# Design review: a nanobody against a mycobacterial oxidase domain

The target is the pyridoxamine 5'-phosphate oxidase N-terminal domain-containing protein from Mycobacteriaceae, and the binder is a nanobody. The site poses a mixed chemical problem: a greasy helical surface beside basic side chains, then a strand region where polar and charged groups sit among nonpolar ones. A binder must bury the grease without stranding the charges. Structures, gains, losses and ties here are all computational estimates; nothing has been measured.

Target sequence: MGANLPVPTFDEVCAAKYVLLTTYTKDGRAKPAAVWAAPEDGELLVWTETTSWKVRRIRNTPRVSLAICDVRGKVRSGEIEGTARVLDTEGTQRARAAITRKYGLLGWVLVKASVVRRGSSGTIGLAVTA

Starting nanobody: QVQLQESGGGLVQAGGSLRLSCAASGRTFGIIAMGWFRQAPGKEREFVATILWADGSTYYTDSVKGRFTISRDNAKNTVYLQMNSLKPDDTAVYYCAAIKLLGPSIDAGNYIQYWGQGTQVTVSS

In silico complex, binder last:
Amino acid sequence: MGANLPVPTFDEVCAAKYVLLTTYTKDGRAKPAAVWAAPEDGELLVWTETTSWKVRRIRNTPRVSLAICDVRGKVRSGEIEGTARVLDTEGTQRARAAITRKYGLLGWVLVKASVVRRGSSGTIGLAVTA
Amino acid sequence: QVQLQESGGGLVQAGGSLRLSCAASGRTFGIIAMGWFRQAPGKEREFVATILWADGSTYYTDSVKGRFTISRDNAKNTVYLQMNSLKPDDTAVYYCAAIKLLGPSIDAGNYIQYWGQGTQVTVSS
Repeated sequence: MGANLPVPTFDEVCAAKYVLLTTYTKDGRAKPAAVWAAPEDGELLVWTETTSWKVRRIRNTPRVSLAICDVRGKVRSGEIEGTARVLDTEGTQRARAAITRKYGLLGWVLVKASVVRRGSSGTIGLAVTA
Repeated sequence: QVQLQESGGGLVQAGGSLRLSCAASGRTFGIIAMGWFRQAPGKEREFVATILWADGSTYYTDSVKGRFTISRDNAKNTVYLQMNSLKPDDTAVYYCAAIKLLGPSIDAGNYIQYWGQGTQVTVSS
């Protein structure tokens, strides 16, 4: 959990290397995942697989929680609440670009290789505001 | 577990050429890219070039474009860096790197980056 850890600001979450994004089922069960995330224009852009359960959950329940974590999802901060939306094709390109800027060569390789393997529609962006 | 072995470094005069090789061995299934970084004395390690495994797309840092060419031999899990028109500023230890995905998900935590031991390239004026 992380109940004893300081609650971060949204800006601190945006600056963190890895973010724990918690989405919720219809009946309120929490589903956390470590995500690729990068800031742009006051939003946190997330890049993930189009068919993932987190995308489906956000379409139904846009309320999310954010925390700072390590690459494996171990919590390093308290949580803040946010609202997520699924991005269209243009927004998804912005998310890919933001991931590339933040994670450098690793980000570029991951995004490019995924497009080659899955096509451009196989991954999708999310935008989170708090 | 992936092991990367660089070779081909050495001493060369400015304007000369060298060809570096990097062979990947071990559990190489899932490698999605290989490439080169370099580190000059007193500087941070910097990206040089990369090649995607699936389609052969390449990417270079600006200071080496037109002079360096990365290529691959998929059958041997080997990448090459052809370095032409070498300058003293290219002097560095050159490290091979590989990026491997652990499974089908692209979410964070599903990748590993491996490094070789490095090979010295020295360009004299």

Numbering runs sequentially along each chain, not by an antibody scheme. In the starting model, CDR1, CDR2 and framework residues F37 and F47 cover the target's helical L105, W108, V109 and A113. CDR3 reaches the strand residues W47, T48 and E49, and K54 beyond them. Each mutant is compared with the working design, which changes only when a mutant is predicted to beat it.

## S105L/Y111N

Both mutations are in CDR3. S105 makes only marginal contact with the target's E49, while Y111 hydrogen-bonds to Y18 and packs against W36 and L106. Carrying S105L/Y111N, the binder is predicted to attach less firmly. No reliable model of the mutant's contacts is available; a likely cost is the aromatic surface that the smaller, polar asparagine lacks.

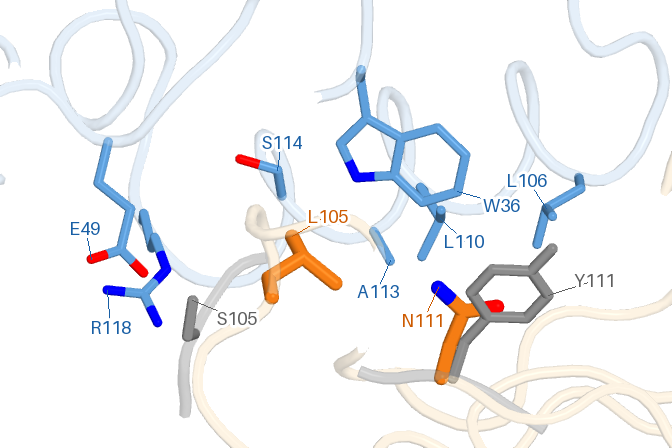
S105L and Y111N in CDR3, near target residues W36, E49 and L106; old side chains are gray, new ones orange and target residues blue. These views use one predicted model apiece and draw its polar contacts as dashes; a bond that most other predictions lack is treated as absent in the text.

## L52G/I106R

L52 in CDR2 packs on the target's W108, V109 and K112. I106 in CDR3 packs on W47, T48 and E49, and its backbone hydrogen-bonds to W36 and E49. The binder bearing L52G/I106R is predicted to underperform the working design by a wide margin. Its contacts cannot be modelled reliably, but glycine removes a nonpolar side chain and arginine puts charge where one was, so lost burial is a plausible cause.

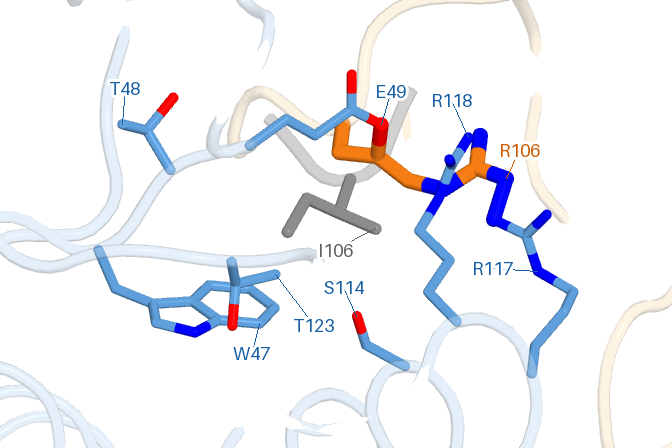
I106R in CDR3, near target residues W47, T48 and E49.

## D107T/A108D

These CDR3 neighbors do different jobs. D107 hydrogen-bonds to the target's T48 and forms a salt bridge with K54; A108 packs among Y18, A34, V35 and W36. Looking at D107T/A108D, the predicted binding verdict is unfavorable. The new contacts are unresolved. The swap probably removes a charge that K54 pairs with and adds one in a largely nonpolar pocket.

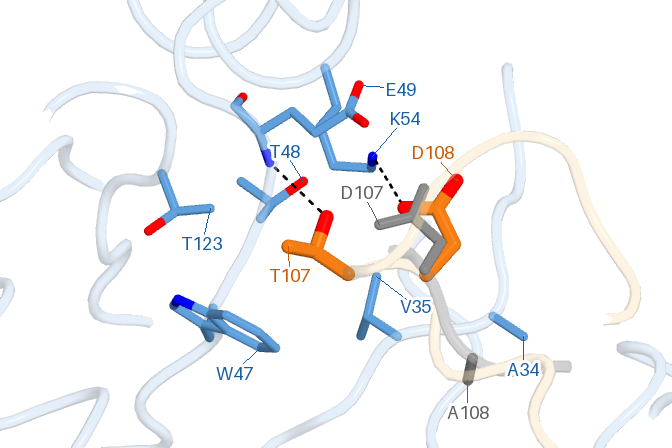
D107T and A108D in CDR3, near target residues A34, V35, T48 and K54.

## L52W/D55Y

Both mutations enlarge CDR2 side chains. L52 covers the target's W108, V109 and K112, and D55 packs on V116. Binding to the target under L52W/D55Y is predicted to be impaired. With no dependable view of the new contacts, excess bulk is only a reasonable guess.

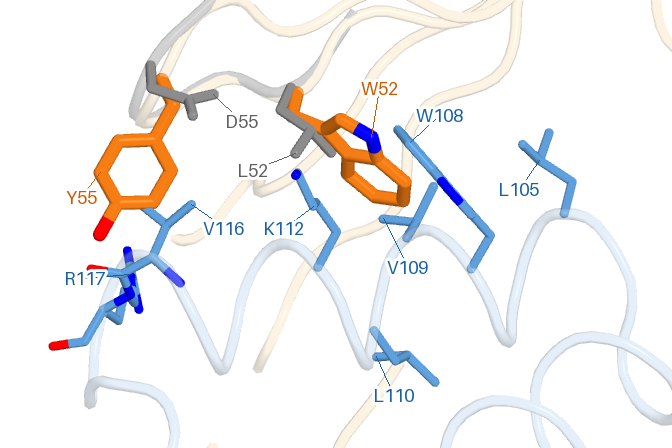
L52W and D55Y in CDR2, laid onto the earlier design's pose, near target residues W108, V109, K112 and V116.

## T50L/I99V

T50 in CDR2 lies at the edge of the target's L105, W108 and V109. I99 in CDR3 packs on L106 and V109. With T50L/I99V, the binder is predicted to bind the target about as before. L50 now packs on V109, and V99 keeps both of its predecessor's contacts. Valine is slightly smaller but still nonpolar, which may be why little changes.

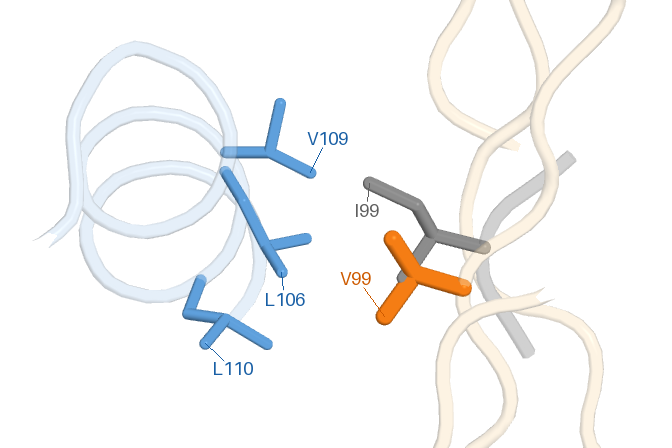
I99V in CDR3, near target residues L106 and V109.

## L52I/A108P

L52 still packs on the target's W108, V109 and K112, and A108 still sits among Y18, A34, V35 and W36. Carrying L52I/A108P, the binder is predicted to attach far more firmly. Both mutations therefore enter the working design. I52 keeps the old contacts and adds A113; P108 keeps all four of its own. Nonpolar character is preserved at both sites, but one extra contact hardly explains so large a gain, and the two contributions cannot be separated.

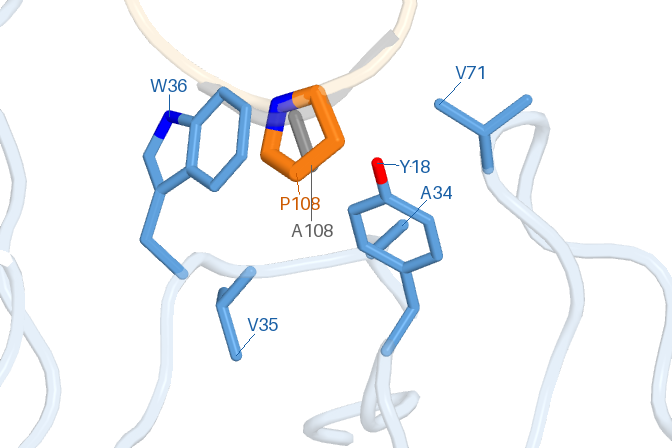
A108P in CDR3, near target residues Y18, A34, V35 and W36.

## I32F/P104L

I32 in CDR1 packs on the target's A113, and P104 in CDR3 offers a backbone hydrogen bond to R118. The binder bearing I32F/P104L is predicted to fall far short of the working design. Yet F32 gains V109 and L110, and L104 keeps the backbone bond. Y111 shifts from L106 to L110. Phenylalanine's added bulk may disturb the fit, though the contacts alone do not account for the loss.

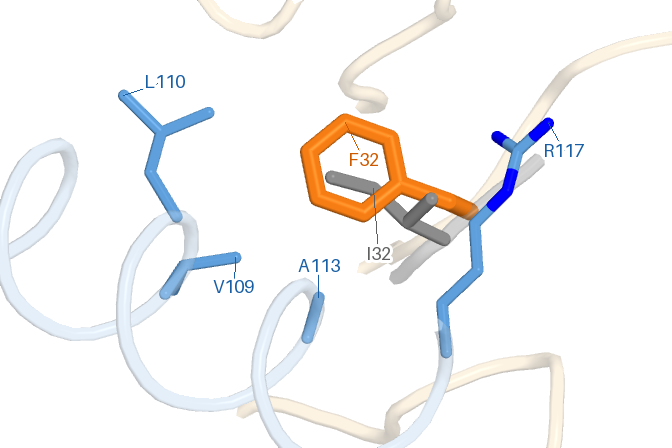
I32F in CDR1, near target residues V109, L110 and A113.

## T58I/I106V

T58 in CDR2 has no steady target contact. I106 packs on the target's W47, T48 and E49, with backbone hydrogen bonds to W36 and E49. Looking at T58I/I106V, the predicted binding verdict is neutral. I58 still finds no steady partner, while V106 retains every I106 contact, presumably because it remains nonpolar and similar in size.

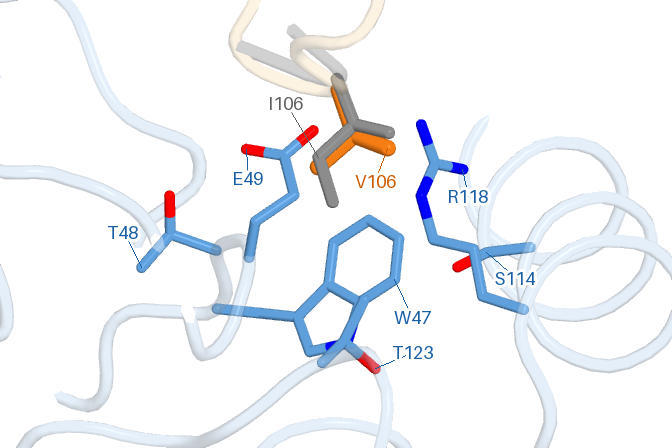
I106V in CDR3, near target residues W47, T48 and E49.

## G30S/I52M

G30 in CDR1 has no steady target contact; I52 in CDR2 packs on the target's W108, V109, K112 and A113. Binding to the target under G30S/I52M is predicted to be impaired. M52 keeps all four contacts, but elsewhere I32 loses A113, D55 loses V116 and D107 loses its hydrogen bond to T48. Methionine's different shape may unsettle the surroundings, although G30S could contribute.

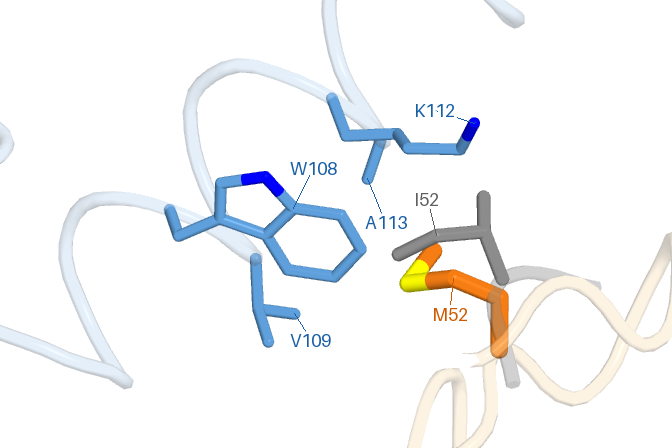
I52M in CDR2, near target residues W108, V109, K112 and A113.

## D55A/Y111W

D55 in CDR2 packs on the target's V116. Y111 in CDR3 packs on W36 and L106. With D55A/Y111W, the binder is predicted to bind the target much less avidly. A55 hardly reaches V116, and W111 trades L106 for L110 while holding W36. The smaller side chain at 55 and the larger one at 111 may both spoil the fit; their shares are unknown.

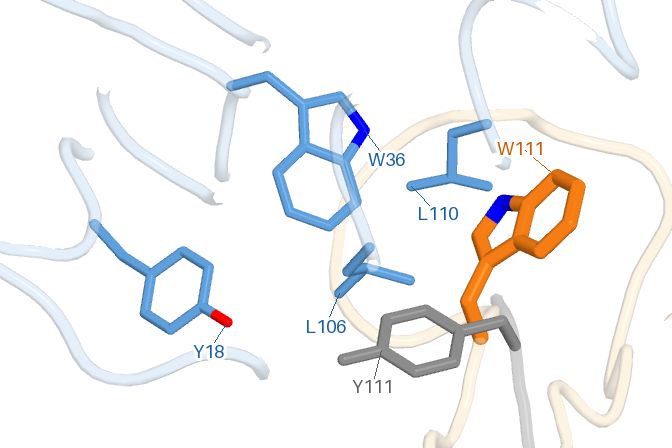
Y111W in CDR3, near target residues Y18, W36, L106 and L110.

## A33S/G109A

A33 in CDR1 lightly grazes the target's V109, and G109 in CDR3 sits at the margin of V71 and R72. Carrying A33S/G109A, the binder is predicted to attach more firmly, so both mutations join L52I and A108P in the working design. S33 now packs on V109, as does I32, while A109 stays marginal. Closer cover of V109 may help, but neither mutation is isolated.

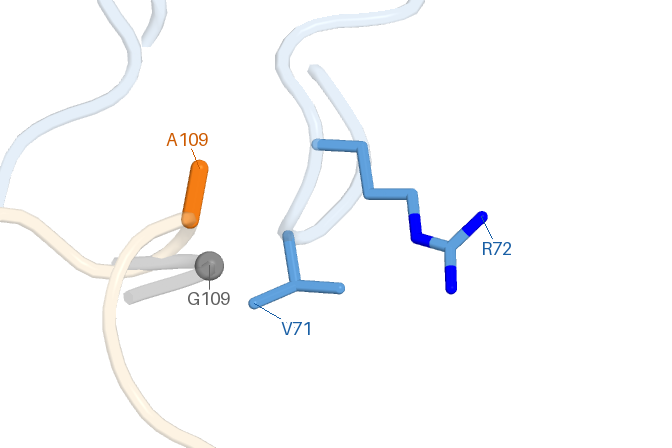
G109A in CDR3, near target residues V71 and R72.

## I106T/D107E

I106 packs on the target's W47, T48 and E49. D107 hydrogen-bonds to T48 and pairs with K54, despite lying close to the like-charged E49. The binder bearing I106T/D107E is predicted to underperform the working design. T106 gains a hydrogen bond to E49 but loses its packing on T48, and E107 loses both of D107's polar partners. The longer acid may fit this spot poorly.

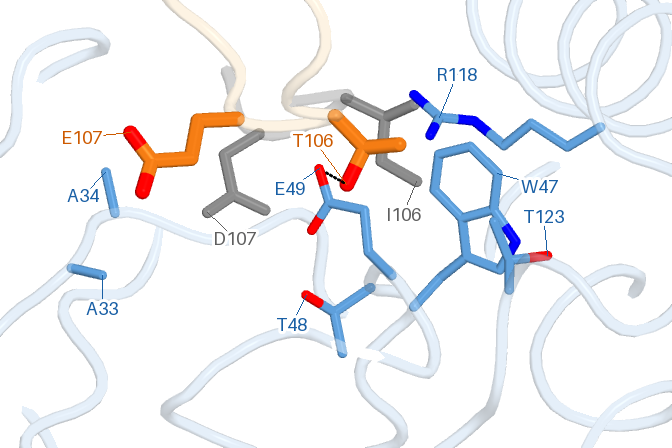
I106T and D107E in CDR3, near target residues A34, W47, T48 and E49.

## P104D/I106T

P104 gives a backbone hydrogen bond to the target's R118; I106 packs on W47, T48 and E49. Looking at P104D/I106T, the predicted binding verdict is unfavorable. D104 keeps the backbone bond and adds a salt bridge with R117, while T106 again exchanges T48 packing for a hydrogen bond to E49. D107 also loses its bond to T48, so the new charge pair may not repay the disruption.

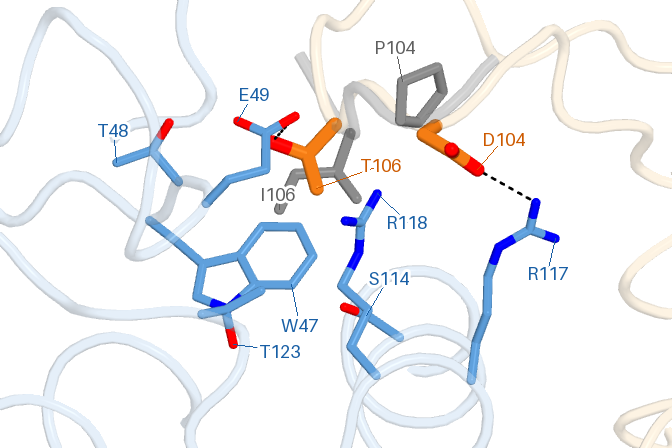
P104D and I106T in CDR3, near target residues W47, E49, R117 and R118.

## L101R/I106T

L101 in CDR3 only skirts the target's L110 and R117, while I106 packs on W47, T48 and E49. Binding to the target under L101R/I106T is predicted to be severely impaired. R101 packs on R117, placing like charges together, and T106 once more gives up T48. Charge repulsion is a likely contributor.

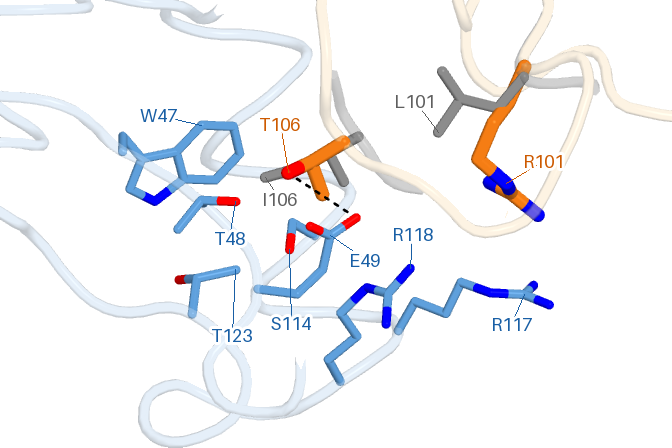
L101R and I106T in CDR3, near target residues W47, E49 and R117.

## L101R/D107E

L101 sits beside the target's L110 and R117; D107 bonds to T48 and pairs with K54. With L101R/D107E, the binder is predicted to bind the target far less avidly. E107 keeps K54 but not T48, and R101 again crowds R117. Repulsion between the two arginines fits this result too, without excluding a cost from D107E.

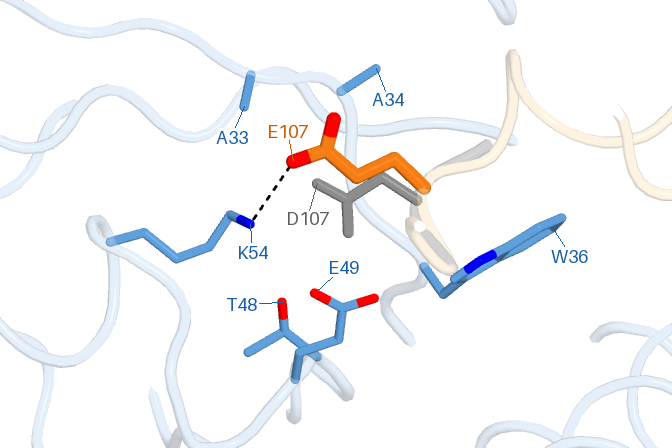
D107E in CDR3, near target residues T48, E49 and K54.

## I52L/Y59G

Both mutations are in CDR2. I52 packs on the target's W108, V109, K112 and A113, and Y59 packs on W108. Carrying I52L/Y59G, the binder is predicted to attach less firmly. L52 loses V109, and G59 all but loses W108. Reduced nonpolar and aromatic cover is the simplest explanation.

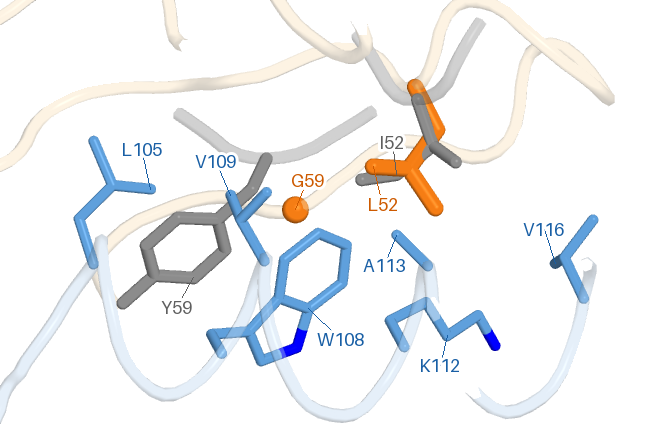
I52L and Y59G in CDR2, near target residues W108, V109, K112 and A113.

## L101E/S105T

L101 lies at the edge of the target's L110 and R117, and S105 now hydrogen-bonds to E49. The binder bearing L101E/S105T is predicted to underperform the working design. E101 forms salt bridges with R117 and R118, but T105 packs on E49 without the hydrogen bond, and D107 loses both T48 and K54. Those lost polar contacts may outweigh the new ones.

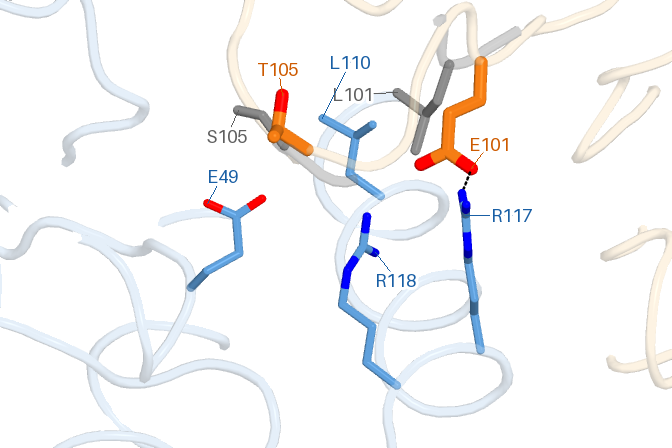
L101E and S105T in CDR3, near target residues E49, R117 and R118.

## P104D/A109G

P104 supplies its backbone hydrogen bond to the target's R118, and A109 lies near V71 and R72. Looking at P104D/A109G, the predicted binding verdict is unfavorable. D104 adds a salt bridge with R117, and G109 gains a backbone hydrogen bond to R72. These contacts do not explain the loss.

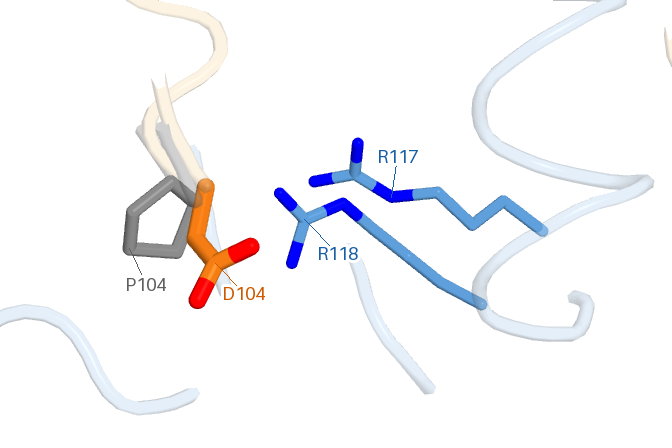
P104D in CDR3, near target residues R117 and R118.

## The final design

The best design is the starting nanobody with A33S, L52I, A108P and G109A. It is predicted to bind far better than the start, through an interface modelled with moderate confidence.

Final nanobody: QVQLQESGGGLVQAGGSLRLSCAASGRTFGIISMGWFRQAPGKEREFVATIIWADGSTYYTDSVKGRFTISRDNAKNTVYLQMNSLKPDDTAVYYCAAIKLLGPSIDPANYIQYWGQGTQVTVSS

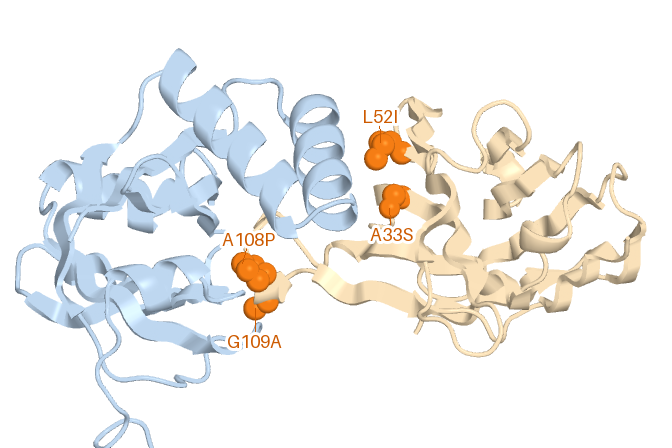
The whole modelled complex, with the target pale blue, the binder pale orange and the side chains that differ from the start shown as orange spheres.

## What this target wants from a binder

For the helical face around W108, V109 and A113, the predictions favor a mid-sized nonpolar side chain at binder position 52, with isoleucine the best seen. Glycine, tryptophan, methionine and a return to leucine all appear in weaker mutants, always with a partner mutation. Keeping Y59 over W108 and I32 near A113 also looks prudent.

At the strands, position 106 favors isoleucine or valine; threonine and arginine occur only in losing pairs. D107 suits T48 and K54 better than threonine or glutamate appears to, and proline at 108 belongs to a strongly favored pair. Y111 seems worth keeping, since neither asparagine nor tryptophan fares well.

Near R117, avoid arginine at 101. Adding acids there is no easy remedy: L101E and P104D both form salt bridges, yet every mutant carrying them is predicted to be weaker. Because mutations came in pairs, these remain preferences to test singly, not settled rules.